A tyrosine on a loop, in a site that also holds three arginines, marks the surface targeted here on a bacterial heme-binding protein. The binder is a helical miniprotein of 63 residues.

Target sequence: MNLHTTFRTPLLALASIGVLAFAPEVGEAQLTMAQAQTAVDAAEAEAKANDWNLTILVADADGVPVYMRRMDGAPARTTDIASRKVHVVITTGGTSGAYGQALAAGTVDSIPGGIHYEGGLPILMNGELIGAMSASGARGSEDAQAVMAGLAAIGATGGN

Starting binder: MAELEIDLEYAETLISVARKAADNGASPATVKFLRSEVRDNARDVVEEYPGAPEVEYLKKYIR

A model of the two together, with the target as the first chain:
């Protein structure tokens, strides 16, 4: 009996079983007009409680103004100052006050068109920079205090 | 008045930052820029409060 039978497992062509790995794109947080108005309302309420007359600015993550409010009694120059604080914040990702301290220490260069003075903060939501907020018209620490009240009202933080 | 006192505090902060940056070895371009901001702000404050004795010391920064 000369039959030799060898079982060979046929090499199966790998059928790609496409488990469709769907990874939905995670939406980026976007600063909304409603958030900007809520933040500015809270900052203004803080300012009124302390008899400050502020210009308050909210900008998006590109530094483009979303909403600006100049309170009665805030001088016109405060609009430019608030805008230049936002420029520092967006350029650096930090506060305009912290950058001013680094300038005084000689560790960084000036930012052209910036104001390197306290009162501008990043708008951080879940660790993501979604914009910047600034104020001008009181002392720098008081400007920052009003901004911090605005950020708290929308559940944001400011990297202070 | 509160507005004048706030404007003087800002002017003094700009002067202090420019001086400290220069003393601590900031680049010549940065020092020049900071000094120009001191001058421009000092001019604005003096013009905002004409005749106020509190702003007289700022006039030396305007040149």
């Amino acid at each position: 009996m000369n039959l030799h039978t060898t079982f060979r497992t046929p090499l199966l062509a790998l059928a790609s079983i496409g488990v469709l790995a769907f990874a939905p794109e995670v939406g980026e947080a976007q600063l909304t007009m409603a958030q900007a108005q809520t933040a500015v309302d809270a900052a203004e309420a803080e300012a009124k409680a302390n008899d400050w007359n502020l210009t308050i600015l909210v900008a998006d993550a590109d530094g483009v103004p979303v909403y600006m409010r100049r309170m009665d009694g805030a001088p016109a120059r405060t609009t430019d100052i608030a805008s230049r604080k936002v420029h520092v914040v967006i350029t650096t990702g930090g506060t305009s006050g912290a950058y001013g301290q680094a300038l005084a220490a000689g560790t960084v260069d000036s930012i052209p068109g910036g104001i390197h003075y306290e009162g501008g903060l990043p708008i951080l939501m879940n660790g993501e920079l979604i914009g910047a907020m600034s104020a001008s018209g009181a002392r720098g620490s008081e400007d920052a205090q009003a901004v911090m009240a605005g950020l708290a009202a929308i559940g944001a933080t400011g990297g202070n | 008045m509160a507005e004048l006192e706030i404007d003087l505090e800002y002017a003094e902060t700009l002067i202090s930052v420019a001086r400290k940056a220069a003393d601590n070895g900031a680049s010549p371009a940065t020092v020049k820029f900071l000094r120009s901001e001191v001058r421009d702000n000092a001019r604005d404050v003096v013009e905002e409060y004409p005749g106020a004795p509190e702003v007289e010391y700022l006039k030396k920064y305007i040149r």

Every structure and outcome below comes from computational prediction, and none from a binding experiment. Each design mutates the parent, meaning the best binder so far, and is compared with it.

## Design 1: F33Y

Problem: Binder F33, on helix 2, rests against target S110 and H116. What does adding a hydroxyl with F33Y do?

Solution: The mutation is expected to enhance affinity, and it joins the parent. The ring keeps its neighbours and adds target P112, while Y33 hydrogen-bonds to target R84 and the backbone of G113 and G114. The hydroxyl probably satisfies polar groups that phenylalanine cannot.

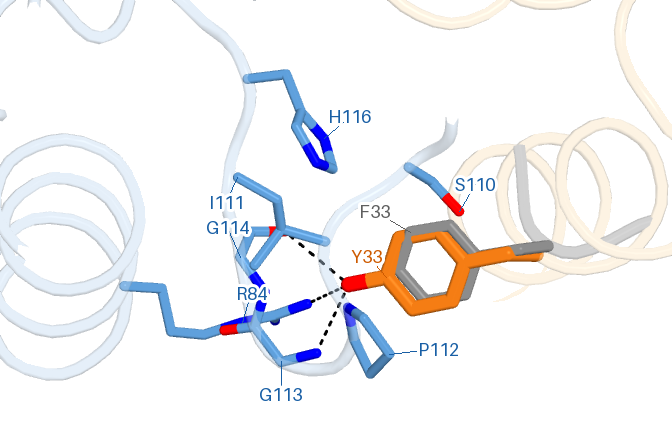
F33Y near target R84, S110, G113, G114 and H116, with the old side chain gray, the new one orange and target residues blue. Here and below, any dashes link polar atoms that lie close in one sampled model; the description keeps to bonds found in a majority of the models.

## Design 2: T30Y

Problem: Binder T30, on helix 2, lies against target D109 and S110, hydrogen-bonding to D109 and the S110 backbone. How does T30Y fare?

Solution: Computed binding goes down sharply, so T30 stays. The binder can no longer be placed reliably on the target. A plausible reason is that the ring is too large for the space threonine fills.

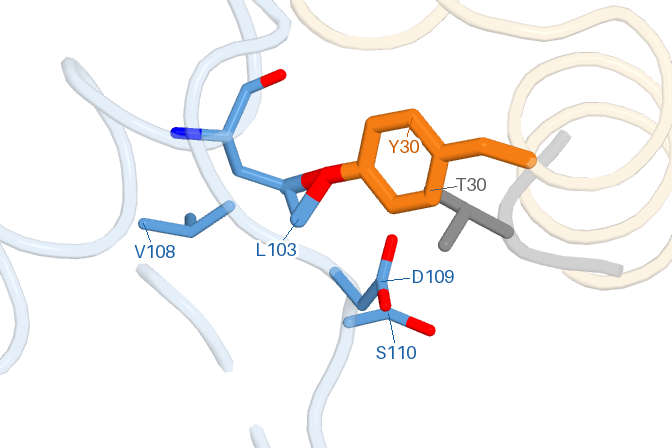
T30Y beside target L103, V108, D109 and S110.

## Design 3: D7I

Problem: Binder D7, on helix 1, forms a salt bridge with target R77. What happens when D7I makes it hydrophobic?

Solution: Predicted affinity is lower, and the parent keeps D7. Isoleucine still touches R77, but nonpolar contact apparently cannot replace the attraction between opposite charges.

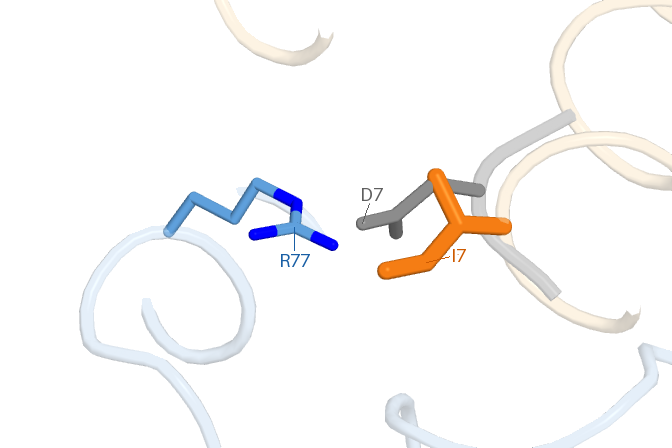
D7I next to target R77.

## Design 4: A2K

Problem: Binder A2, at the start of helix 1, has no lasting contact with the target. Does A2K make a difference?

Solution: It is predicted to be beneficial and is carried forward. K2 hydrogen-bonds to the backbone of target D51, suggesting that the longer side chain extends the interface to a partner beyond alanine's reach.

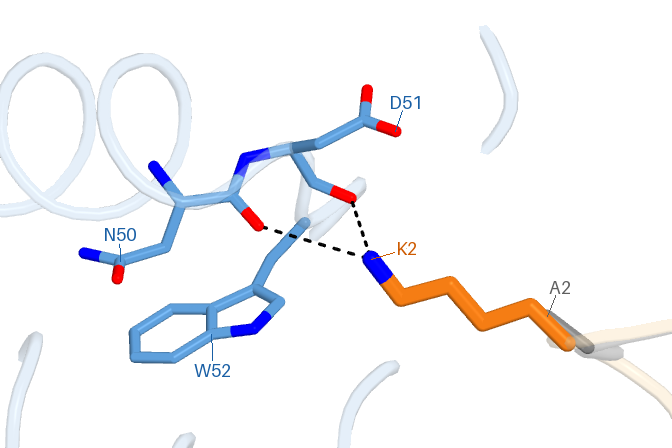
A2K with target N50, D51 and W52.

## Design 5: E5P+A21M

Problem: On helix 1, binder E5 makes a salt bridge with target R139, and binder A21 shares a backbone-to-backbone hydrogen bond with target A104. What follows from E5P+A21M?

Solution: The pair is expected to reduce affinity greatly and is dropped. No dependable bound arrangement emerges. Proline removes a charge and may distort the helix, while methionine may crowd a close backbone approach, but this design cannot separate the effects.

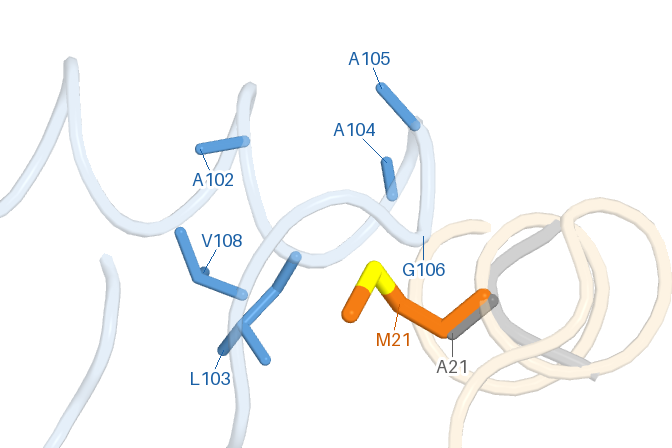
A21M near target L103, A104 and G106, with the variant overlaid on the parent's pose.

## Design 6: E37D

Problem: Binder E37, on helix 2, pairs its charge with target R84. E37D keeps the acid but shortens it by one carbon; does that matter?

Solution: Computed binding goes down, and E37 remains. The salt bridge survives, although binder T30 stops packing against target D109. The shorter acid may meet R84 less comfortably, but the contacts do not clearly explain the drop.

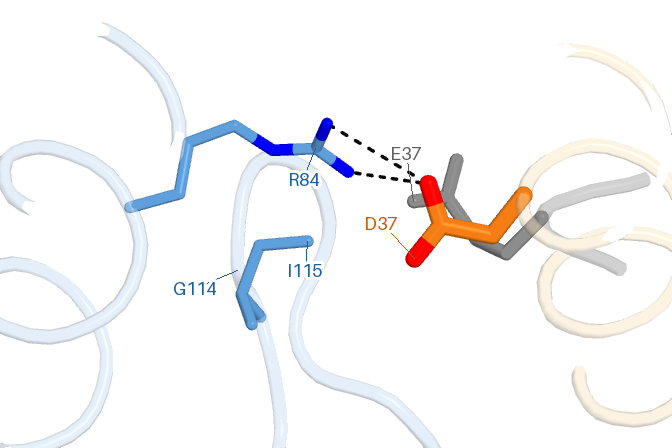
E37D alongside target R84, G114 and I115.

## Design 7: E9Q+Y33I

Problem: Binder E9, on helix 1, lies along target R139 and forms a salt bridge with it. Binder Y33 engages target R84 and the loop from S110 to H116. What does E9Q+Y33I do?

Solution: Predicted affinity is much lower, so neither mutation is kept. Q9 touches R139 without the salt bridge, and I33 only grazes S110. Binder Y10 gains contact with target I115. Losing the Y33 network is probably costly, though its share is not isolated.

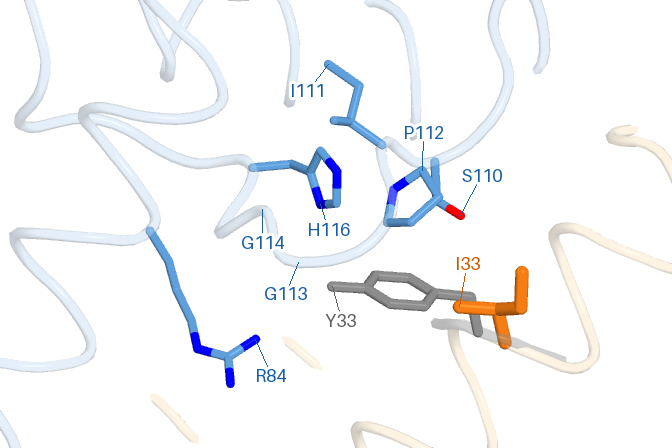
Y33I with target R84 and the loop from S110 to H116.

## Design 8: T30N

Problem: Binder T30 both packs and hydrogen-bonds at target D109 and S110. How does another small polar residue, introduced by T30N, compare?

Solution: It is predicted to be strongly deleterious, and the parent is unchanged. N30 stays against both residues and bonds to S110, but the hydrogen bonds to target D109 from this position and from binder S27 disappear. Binder Y33 also loses target R84 and H116, despite some added packing on helix 1. Threonine's compact, branched shape may hold the neighbouring contacts in register.

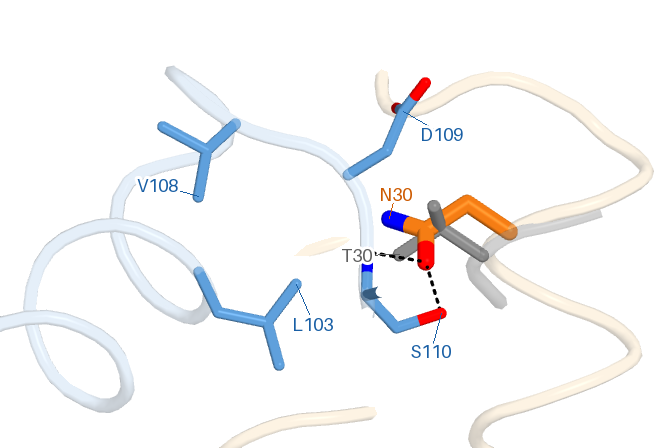
T30N among target L103, V108, D109 and S110.

## Design 9: A21Y

Problem: The backbone of binder A21 hydrogen-bonds to that of target A104. What is the effect of changing only this side chain, with A21Y?

Solution: Computed binding falls steeply, so alanine is retained. The prediction settles on no trustworthy complex. Backbones must come close to bond, and a bulky side chain likely obstructs that approach.

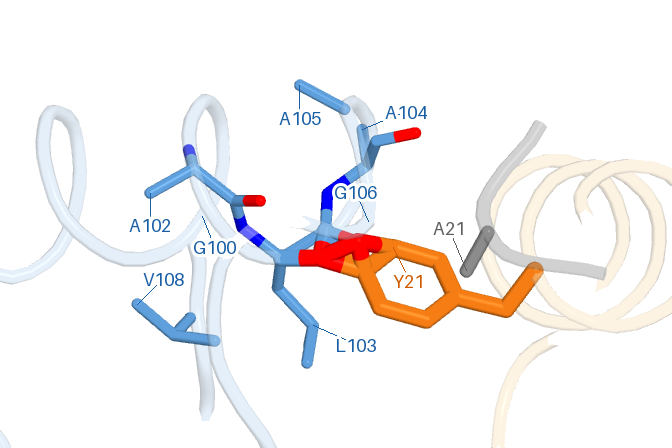
A21Y near target A102, L103, A104, A105 and G106.

## Design 10: N24G

Problem: Binder N24, late in helix 1, hydrogen-bonds to the backbone of target A104 and leans on A105. What happens when N24G removes the side chain?

Solution: A large reduction in affinity is expected, and N24 stays. Glycine makes no persistent target contact, and binder T30 loses its packing with target D109. The amide probably fastens this end of the helix to the target.

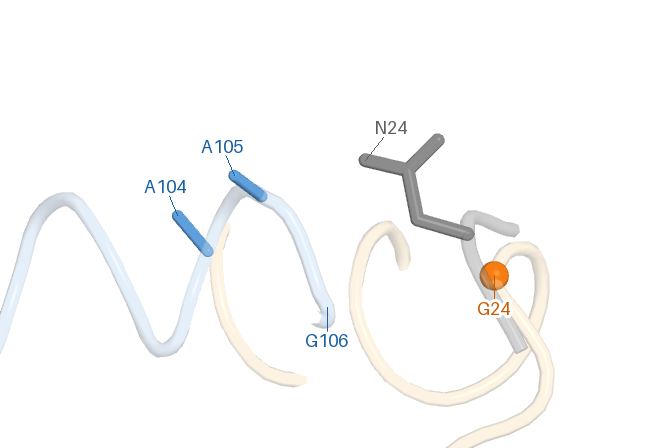
N24G opposite target A104, A105 and G106.

## Design 11: E3Q+K20A

Problem: On helix 1, binder E3 has no stable target partner, while binder K20 rests on target A104. How does E3Q+K20A fare?

Solution: Predicted affinity is higher, and both mutations enter the parent. Q3 now lies against target P75, and A20 keeps the A104 contact with only a methyl group. The added packing or alanine's preference for helices could contribute, but neither mutation is tested alone.

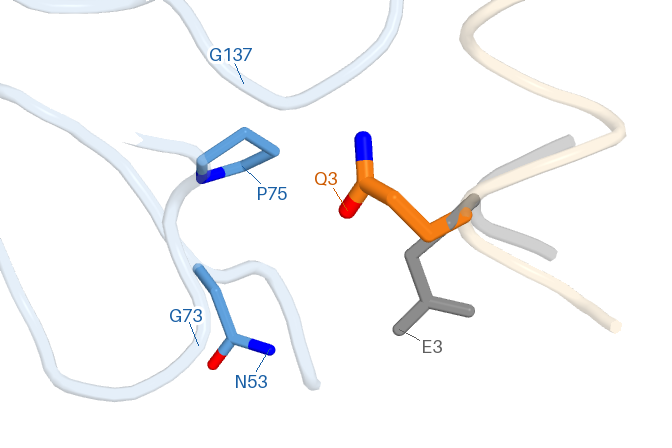
E3Q with target N53, G73, P75 and G137.

## Design 12: E9D

Problem: Binder E9 meets target R139 through both packing and a salt bridge. What does the shorter acid of E9D change?

Solution: The mutation is predicted to be roughly neutral, and the parent keeps E9. D9 holds the salt bridge but gives up the packing, and binder T30 no longer packs against target D109. Charge appears to matter more than length here.

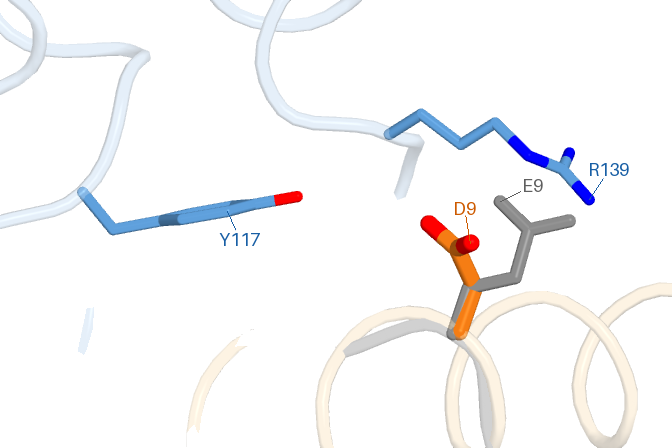
E9D beside target Y117 and R139.

## Design 13: Y10W+Y33R

Problem: Binder Y10, on helix 1, sits against the target's loop tyrosine, Y117. Binder Y33 contacts target R84, S110, P112, G113, G114 and H116. What comes of Y10W+Y33R?

Solution: Computed binding drops markedly, and the pair is discarded. W10 keeps Y117 and adds target I81, while binder V17 loses target A104. R33 bonds to S110 and touches P112 but misses the other partners of Y33. Arginine may be unwelcome beside the positive R84, although tryptophan could also be responsible.

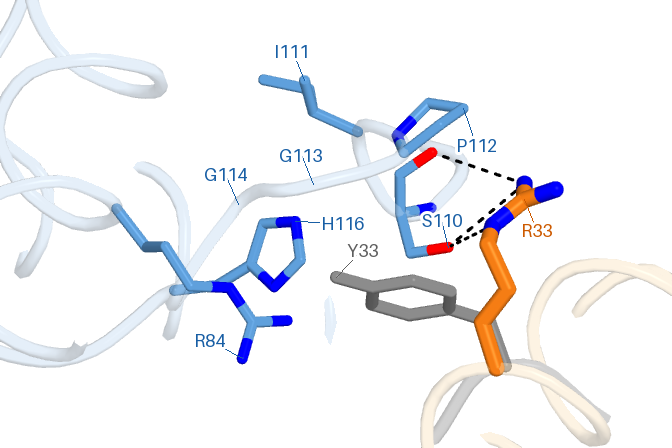
Y33R near target R84, S110, P112 and H116.

## Design 14: A20G+A21M

Problem: Binder A20 touches target A104, and binder A21 bonds to it backbone to backbone. What does A20G+A21M do?

Solution: The combination is predicted to be highly deleterious, so both alanines stay. G20 loses contact, and M21 meets target L103 and G106 in place of the backbone bond. Binder V17 and N24 also lose their hold on A104, despite new contacts elsewhere, such as binder Q3 with the target G137 backbone. Bulk at position 21 may shift the helix, consistent with A21Y, and glycine may loosen it.

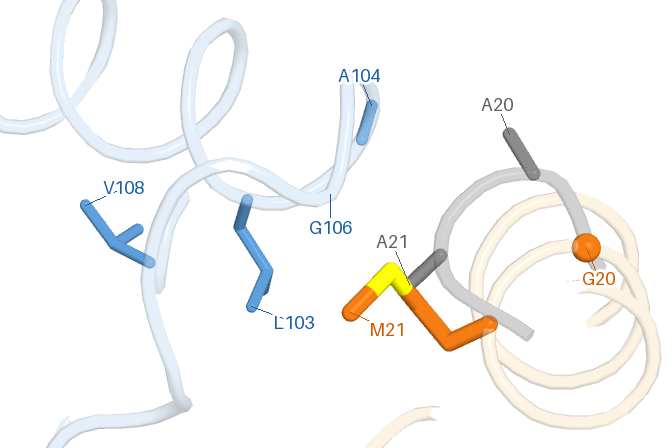
A20G+A21M with target L103, A104, G106 and V108.

## Design 15: N24D

Problem: Binder N24 bonds to the target A104 backbone and contacts A105. N24D swaps the amide for an acid of similar shape; with what result?

Solution: Predicted affinity is far lower, and the mutation is not adopted. D24 merely brushes target A104, A105 and G106. Asparagine can donate a side-chain hydrogen bond to a backbone carbonyl, whereas charged aspartate and glycine cannot, which likely explains both results at this position.

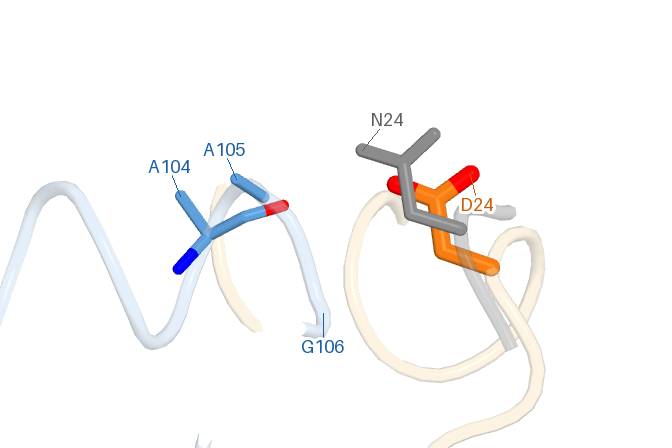
N24D facing target A104, A105 and G106.

## Design 16: E9K

Problem: Binder E9 lies against target R139 in a salt bridge. How does the complex respond to E9K?

Solution: The mutation is expected to reduce affinity, so E9 remains. K9 hardly contacts R139, and the packing of binder T30 with target D109 is lost. The neutral E9D loses that packing too, so charge reversal is the likelier cause.

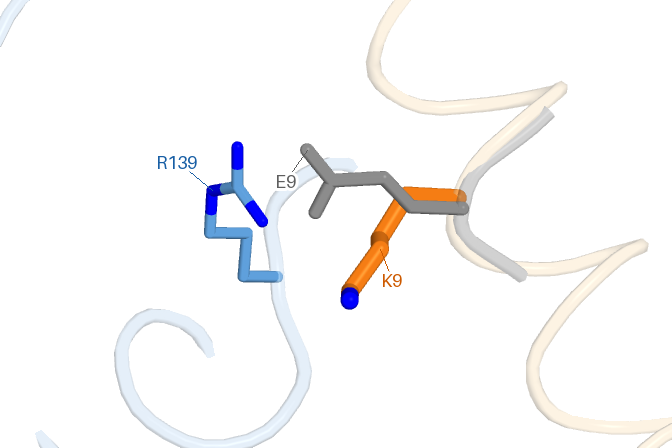
E9K next to target R139.

## The resulting binder

The best design is design 11, which carries A2K+E3Q+K20A+F33Y. Its predicted affinity is much higher than that of the starting binder, and its interface is modelled with confidence.

Final binder: MKQLEIDLEYAETLISVARAAADNGASPATVKYLRSEVRDNARDVVEEYPGAPEVEYLKKYIR

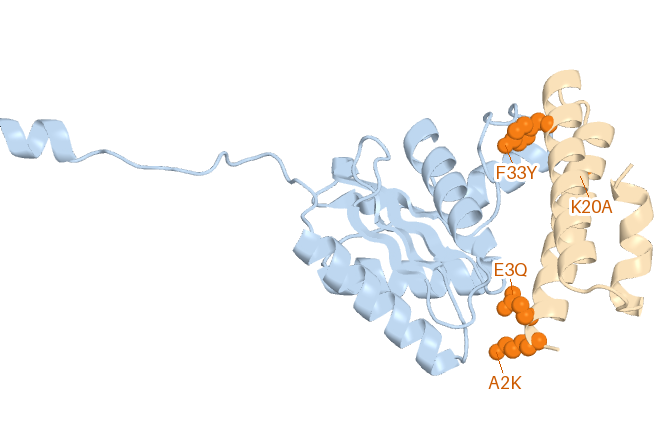
The whole final complex, with the target pale blue, the binder pale orange and the side chains that differ from the start as orange spheres.

## What this target wants

On helix 2, the predictions favor tyrosine at binder position 33, where a ring can pack against the target loop from S110 to H116 while a hydroxyl reaches its backbone and R84. They favor threonine at position 30, which works with binder S27 at target D109; both tyrosine and asparagine fare poorly there.

Around target A104, they favor a close fit, with alanines at binder positions 20 and 21 and a hydrogen-bond-donating asparagine at 24. Bulk at 21 is best avoided, as is glycine or aspartate at 24.

Opposite the target's arginines, they favor acids: binder D7 for R77, glutamate over aspartate at 37 for R84, and either acid at 9 for R139. Isoleucine at 7 or lysine at 9 lowers computed binding.

At the start of helix 1, they favor lysine at position 2, which reaches the target D51 backbone, while support for binder Q3 comes only together with A20. Binder I6, Y10, T13, V17 and L34 supply further packing, and E48 also pairs with target R77, but none is mutated alone, so their ideal side chains remain open.